Scientist: The target is the putative transcriptional regulatory protein YedW from Alteromonadales: MPNSFAFQHTTLEFKILVVEDDNLLNEQMSELLTAQGYAVTSCFDGDDALHLAVTQSFNLILLDVMLPGKDGLTMLNILRSCNNTPVIIVSAKHAEEERIKGLSAGADDYLAKPFNSQELLLRVDSVLRRAFKQDGKAPYVTNIEGLEVDSLHQQVSLHGAVVSFTPIEFGLLHILIKNQGQILLKPFLYQVVLNKRFSQYDRSLDMHMSRIRKKLNNAGWDGTRLQTVHGKGYCIK

The starting nanobody, numbered sequentially along its chain, is: QLQLVESGGGLVQAGGSMRLSCAASRNILYIEMGWHRQAPGKQRELVAKISYVRTNYADSVKGRFTISRDNTKNTVYLQMNSLKVEDTAVYYCAAREYSSSLLYWGQGTQVTVSS

Folding the sequences together gives this model.
Amino acid sequence: MPNSFAFQHTTLEFKILVVEDDNLLNEQMSELLTAQGYAVTSCFDGDDALHLAVTQSFNLILLDVMLPGKDGLTMLNILRSCNNTPVIIVSAKHAEEERIKGLSAGADDYLAKPFNSQELLLRVDSVLRRAFKQDGKAPYVTNIEGLEVDSLHQQVSLHGAVVSFTPIEFGLLHILIKNQGQILLKPFLYQVVLNKRFSQYDRSLDMHMSRIRKKLNNAGWDGTRLQTVHGKGYCIK
Amino acid sequence: QLQLVESGGGLVQAGGSMRLSCAASRNILYIEMGWHRQAPGKQRELVAKISYVRTNYADSVKGRFTISRDNTKNTVYLQMNSLKVEDTAVYYCAAREYSSSLLYWGQGTQVTVSS
Repeated sequence: MPNSFAFQHTTLEFKILVVEDDNLLNEQMSELLTAQGYAVTSCFDGDDALHLAVTQSFNLILLDVMLPGKDGLTMLNILRSCNNTPVIIVSAKHAEEERIKGLSAGADDYLAKPFNSQELLLRVDSVLRRAFKQDGKAPYVTNIEGLEVDSLHQQVSLHGAVVSFTPIEFGLLHILIKNQGQILLKPFLYQVVLNKRFSQYDRSLDMHMSRIRKKLNNAGWDGTRLQTVHGKGYCIK
Repeated sequence: QLQLVESGGGLVQAGGSMRLSCAASRNILYIEMGWHRQAPGKQRELVAKISYVRTNYADSVKGRFTISRDNTKNTVYLQMNSLKVEDTAVYYCAAREYSSSLLYWGQGTQVTVSS
């Protein structure tokens, strides 16, 4: 007779975004973390990293502050306008000023280069334990008049009923709610959420906002609170 | 070091309009820029700010003042419409870099609104 036993739902696999422009180092970090059972996404570009961080769910971001062109401290500041995903900044051994600035800007820890594999794994484990020590759902859930936006699971629900959003729609809604009452500018929304440059001839942002309003209205949440500020951007009131 | 140079202040009658400019010494795309003002006998207060992400306005100027920027000229503007006598103040350009908690200040420009 076949034996059966109850299957438990697996615990969520922790998802880590690695942002490092050096291909060899990025691969080394990603392989070490994957060997520990983490789900790793490798990213080599700051603009791609912001897009991934707002359209996908991550439990941790490893962010090199010494990126060419757009530095990682600028990236961290923009990221903190978007979400609260834990961040470990990665810096050169002699870049003490950059580490201090990164921690002041809201990084959760730092990792100095060169580092050994145990140091990487210990700091990652430490940050994840602090962030998710008690079912980490509560810090990632925002509720506004019955609308729950869960950035950890990229889920929107109204009064407990799920409302289906695409990754881009979720990213736009989440950023707007996080910055409730403030006008968010079109060039920023295009670059960070849509991952493309703003153009006066591109209507795709307006189309996404229209779809979000319609979904909110159909679910019973006042979509007119998502306001167009003509010539500037969008705001949720 | 970030240097800020204001221009465009002066005398204007109530109900009038004025545009302030602030030229920065380097790229401002990822810098939070803003305008503060200090009326005689009062503390300096935020008027408006603009960053890569957003704009904000003091309640007293919403609907009358507009902050904007031209990244190709590294310049921030404050368009002030429907000016009131109580808008009389020294207006200062300010900048905040993400890597620092410090605000950089311009020298200020006087705006005087006469009745």

Colleague: All structures and binding effects here are computed rather than measured, so they may be mistaken.

Scientist: In the first trial, is the T55V plus S99W variant worse at binding than the starting design?

Colleague: Yes, it is predicted to be worse, so the start remains our template. Binder Thr55, in CDR2, forms a backbone hydrogen bond with target Ile183 and rests against Leu185. Binder Ser99, in CDR3, only grazes target Leu73 and Lys101. The variant has no reliable placement, so neither substitution can be singled out.

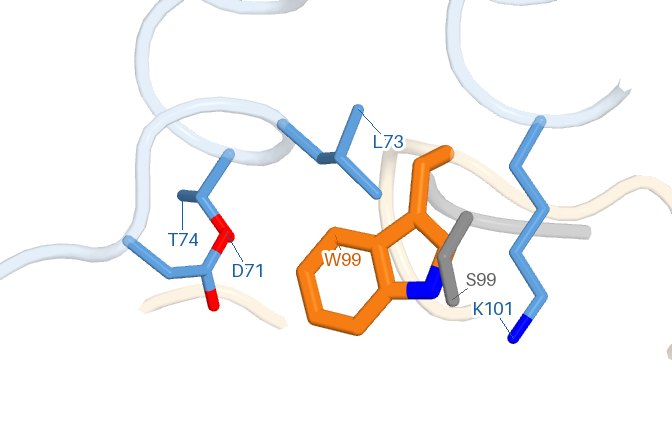
S99W is shown near target Leu73, Thr74 and Lys101, with the old side chain gray, the new one orange and target residues blue. Dashes in these pictures mark polar contacts in a single prediction; the discussion ignores those that don't recur across predictions.

Scientist: Does R54A with Y98N compromise recognition of the target?

Colleague: No, predicted recognition improves greatly, and both substitutions enter the template. Binder Arg54 hydrogen-bonds to target Asn179 and Gln182, whereas Ala54 sits against target Leu184. Binder Tyr98 leans on target Asn77, which Asn98 hardly reaches. Elsewhere, binder Ser100 gains a hydrogen bond to the backbone of target Ser104, while binder Thr55 loses its packing. A small nonpolar residue may suit the target strand, but the two effects are not separated.

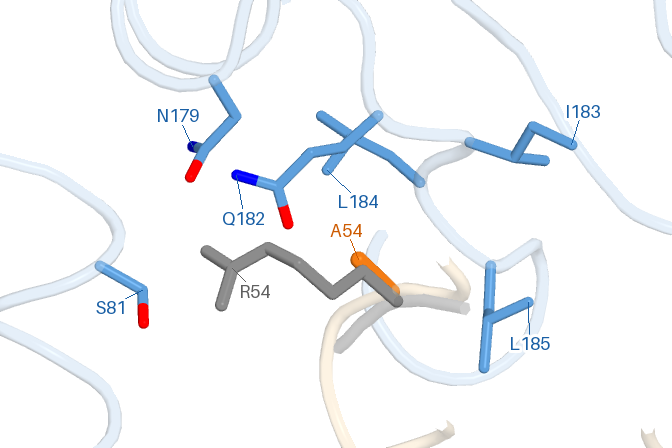
R54A is shown with target Asn179, Gln182 and Leu184.

Scientist: What's the binding verdict on Y30F with S51T?

Colleague: Unfavorable: much weaker predicted binding. Binder Tyr30, in CDR1, hydrogen-bonds to target Lys70 and lies against Thr74 and Ile78, while binder Ser51 skims target Leu185. Phenylalanine lacks the hydroxyl for that bond, which may matter, but the variant's position is uncertain and S51T could contribute.

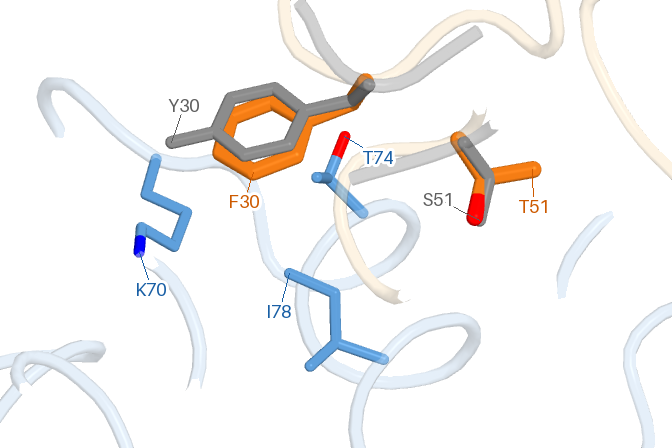
Y30F and S51T are shown with target Lys70, Thr74 and Ile78.

Scientist: Does E97R hurt binding?

Colleague: Yes, it is predicted to hurt badly. Binder Glu97 has only marginal contact with target Asn77 and Lys101, and the arginine variant finds no dependable fit. Reversing the charge near a lysine could turn attraction into repulsion, though that is an inference.

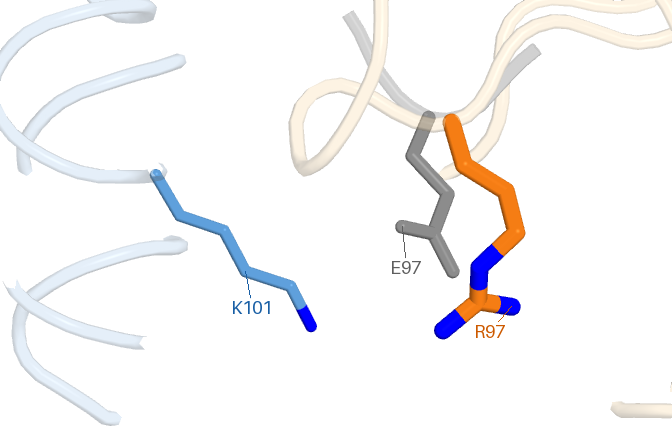
E97R is overlaid on the template's pose beside target Lys101.

Scientist: Does A54R with R96D confer improved recognition?

Colleague: No, modelled recognition worsens sharply, leaving no trustworthy complex. Binder Ala54 contacts target Leu184, while binder Arg96 has no consistent partner on the target. The result fits a preference for alanine at 54, but the charge reversal at 96 might also disturb CDR3.

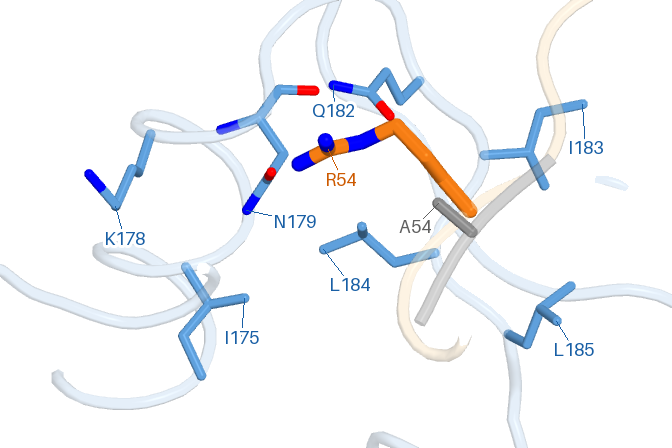
A54R is overlaid on the template's pose near target Asn179, Gln182 and Leu184.

Scientist: Is the T55Y variant worse at binding than the template?

Colleague: Yes, it is predicted to be far worse. Binder Tyr55 keeps the backbone bond to target Ile183 and adds packing against Ile183, Leu185 and Lys232, while binder Ser100 loses its hold on target Ser104. The contacts alone do not explain so large a drop, though the bulky ring may fit awkwardly.

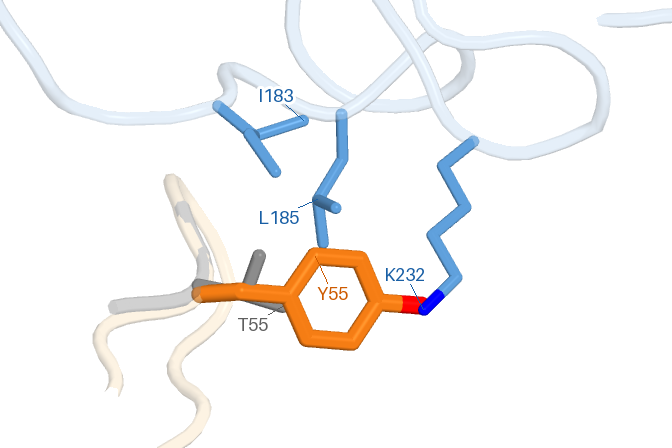
T55Y is shown with target Ile183, Leu185 and Lys232.

Scientist: Does Y30W with V53L compromise recognition?

Colleague: Yes, predicted recognition is severely compromised, with no clear binding arrangement. Binder Val53 nestles against target Ser81 and Phe188 and pairs its backbone with Leu185. Leucine adds bulk there, and tryptophan replaces binder Tyr30 with a larger ring lacking the hydroxyl. Either could spoil the fit.

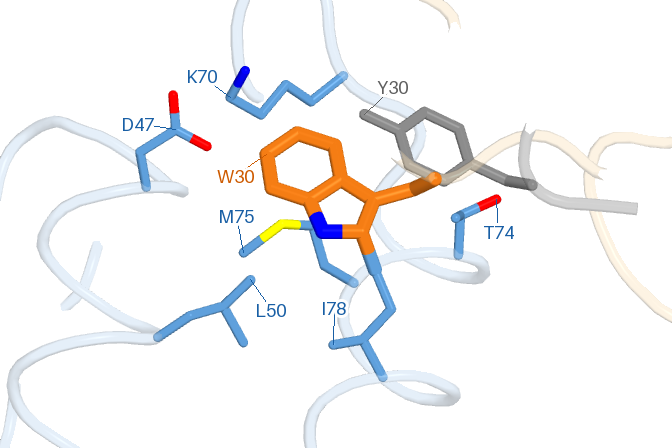
Y30W is shown with target Lys70, Thr74, Met75 and Ile78.

Scientist: What's the verdict on T55Y with Y57K?

Colleague: Unfavorable: computed binding is far weaker. In the template, binder Thr55 bonds to the backbone of target Ile183, which binder Tyr57 just brushes. The new contacts cannot be assigned. T55Y does badly alone, so this trial says little about lysine at 57.

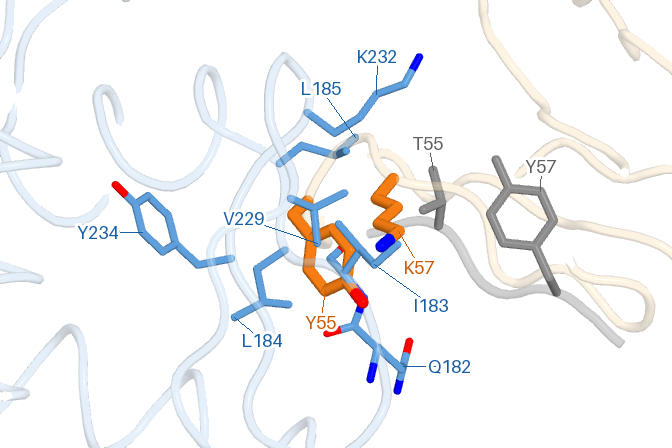
T55Y and Y57K are overlaid on the template's pose near target Ile183, Leu185 and Lys232.

Scientist: Does V53M hurt binding?

Colleague: Yes, the predicted loss is large, and no convincing placement emerges. Methionine is hydrophobic like valine, but longer and more flexible. The space beside target Ser81 and Phe188 probably suits a compact side chain.

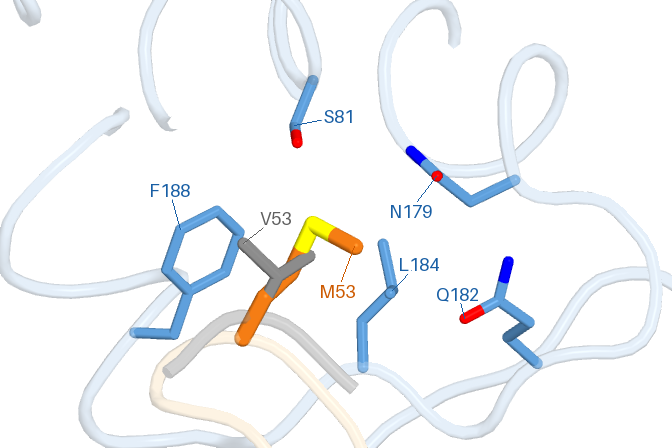
V53M is shown with target Ser81, Leu184 and Phe188.

Scientist: Does Y30F with A54R improve recognition?

Colleague: No, recognition is expected to be much worse. The binder loses the hydroxyl that can bond to target Lys70 and regains a long, charged side chain beside target Leu184. Both are plausible costs, but the variant's contacts are unresolved.

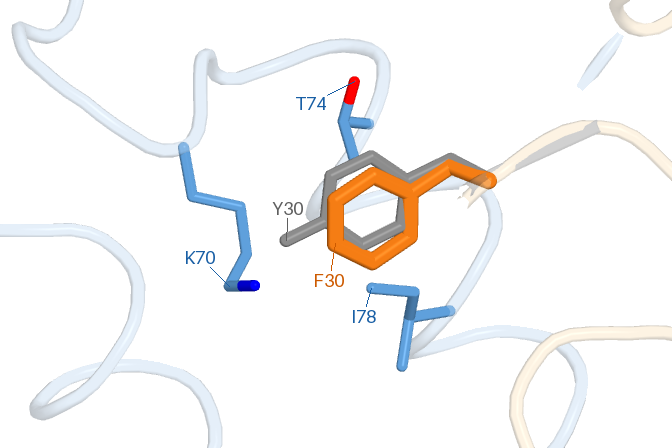
Y30F is overlaid on the template's pose with target Lys70, Thr74 and Ile78.

Scientist: Is the Y52R plus Y57E variant a worse binder than the template?

Colleague: Yes, far worse in the prediction, and without a settled orientation. Binder Tyr52 bridges target Ile78 and Phe188, a hydrophobic surface that likely suits a ring better than a charged group. Binder Tyr57 makes little contact, but a cost from glutamate cannot be excluded.

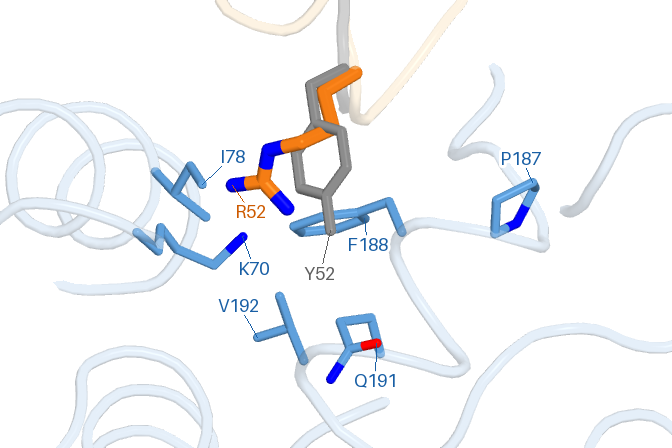
Y52R is overlaid on the template's pose near target Ile78, Pro187 and Phe188.

Scientist: Does V53L alone compromise recognition?

Colleague: Yes, predicted recognition suffers heavily, and the variant cannot be placed reliably. Like methionine, leucine may be too long for the space by target Ser81 and Phe188. Valine also branches at its beta carbon, which favors an extended backbone and may support pairing with target Leu185.

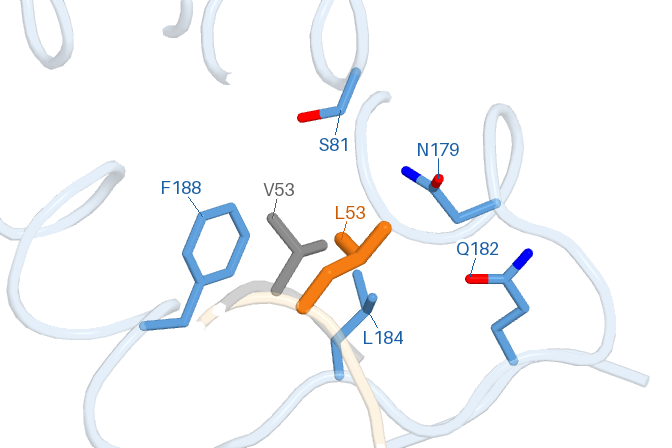
V53L is shown with target Ser81, Leu184 and Phe188.

Scientist: What's the binding verdict on T55I?

Colleague: Favorable: stronger predicted binding, so T55I joins the template. Binder Ile55 keeps the backbone bond to target Ile183 and adds side-chain contact with Ile183 and Leu185. Isoleucine retains threonine's branching while offering a nonpolar surface, which seems to suit this hydrophobic strand. Binder Ser100 loses contact with target Ser104, as with T55Y, so that loss alone cannot explain the tyrosine result.

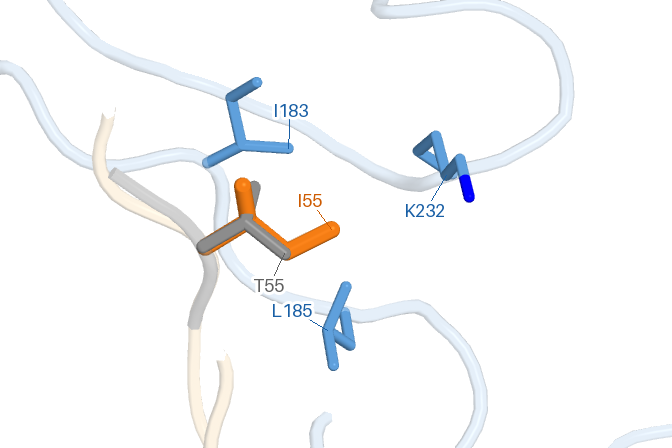
T55I is shown with target Ile183, Leu185 and Lys232.

Scientist: Does Y30D with S51V hurt binding?

Colleague: Yes, modelled binding falls steeply, with no credible complex. Aspartate could in principle pair with target Lys70, but it lacks the ring that covers target Thr74 and Ile78. Valine at binder position 51, where serine scarcely meets target Leu185, may share the blame.

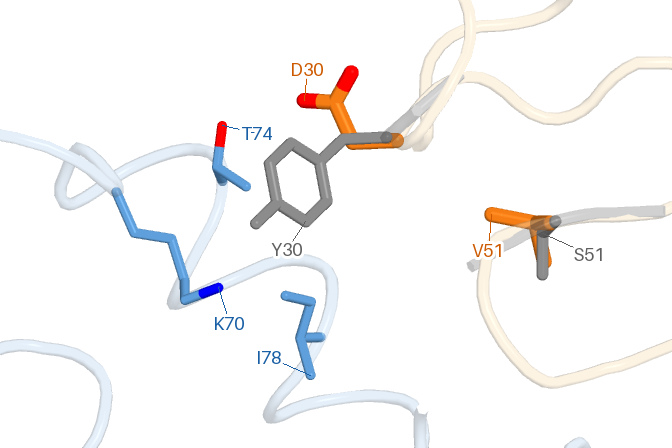
Y30D and S51V are overlaid on the template's pose near target Lys70, Thr74 and Ile78.

Scientist: Does N98Y with L102P confer improved recognition?

Colleague: Yes, predicted recognition improves, and both are carried forward. Binder Asn98 makes only glancing contacts, whereas Tyr98 settles against target Leu73, Asn77, Lys101, Ser104 and Ala105. Binder Ser100 again hydrogen-bonds to target Ser104. Neither leucine nor proline at binder position 102 contacts the target steadily. The broad ring probably covers this helical surface better, and proline may help by shaping CDR3, but their shares are unknown. Tyrosine's return also suggests that R54A drives the earlier gain.

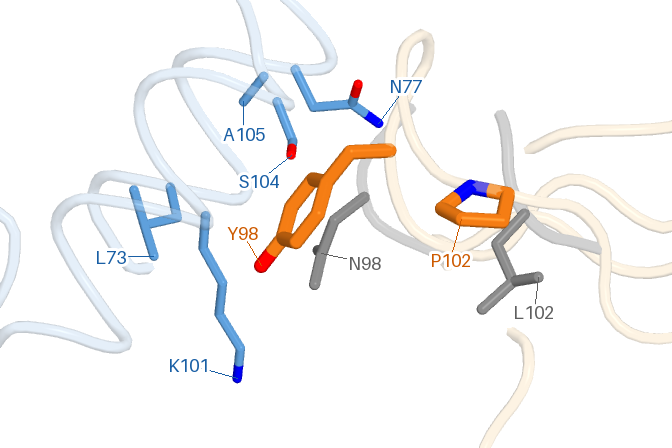
N98Y and L102P are shown with target Leu73, Asn77, Lys101, Ser104 and Ala105.

Scientist: Is the Y30S plus I50M variant worse at binding than the template?

Colleague: Yes, it is predicted to be far worse. Binder Ser30 still touches target Thr74 and gains a backbone hydrogen bond to Asn77, but loses the Lys70 bond and Ile78 packing. Binder residue 50 only skims target Leu185 either way. Binder Ile55 and Tyr98 lose packing against target Ile183 and Leu73, respectively. Like charges also approach, with binder Arg26 near target Lys101 and binder Lys62 near target Lys237. Removing the ring may let the nanobody shift, although I50M is not ruled out.

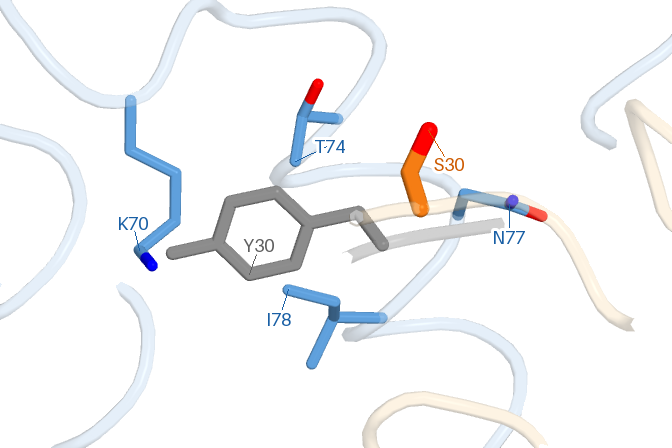
Y30S is shown with target Lys70, Thr74, Asn77 and Ile78.

Scientist: Which design is best overall?

Colleague: The one carrying R54A, T55I and L102P, with Tyr98 restored. Its predicted binding is far better than the start's, and its interface is modelled with confidence: QLQLVESGGGLVQAGGSMRLSCAASRNILYIEMGWHRQAPGKQRELVAKISYVAINYADSVKGRFTISRDNTKNTVYLQMNSLKVEDTAVYYCAAREYSSSPLYWGQGTQVTVSS

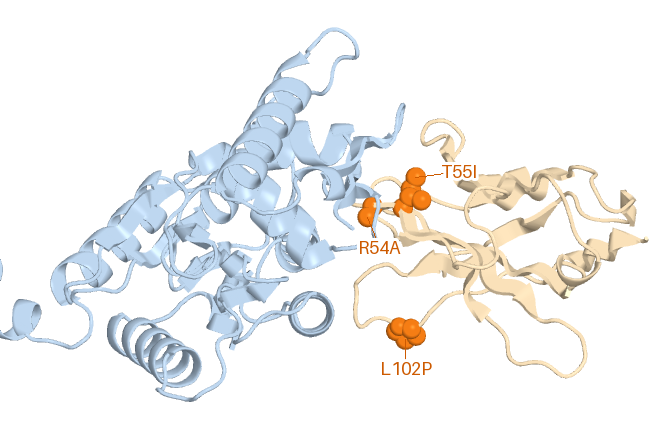
The final complex is shown with the target pale blue, the binder pale orange and the side chains that differ from the start as orange spheres.

Scientist: What does this target want from a binder?

Colleague: The predictions favor a CDR2 that pairs its backbone with the target strand from Ile183 to Leu185, using compact valine at 53, branched nonpolar isoleucine at 55 and probably a small residue at 54.

They also favor binder tyrosines against the helices: Tyr30 on target Thr74 and Ile78 with a bond to Lys70, Tyr52 on target Ile78 and Phe188, and Tyr98 on the patch around target Leu73 and Ala105. That evidence comes from paired substitutions, so it is less direct. Binder Ser99 and Ser100 add hydrogen bonds to target Asn77 and Ser104.

The clearest things to avoid in the binder are longer side chains at 53, tyrosine at 55 and arginine at 97.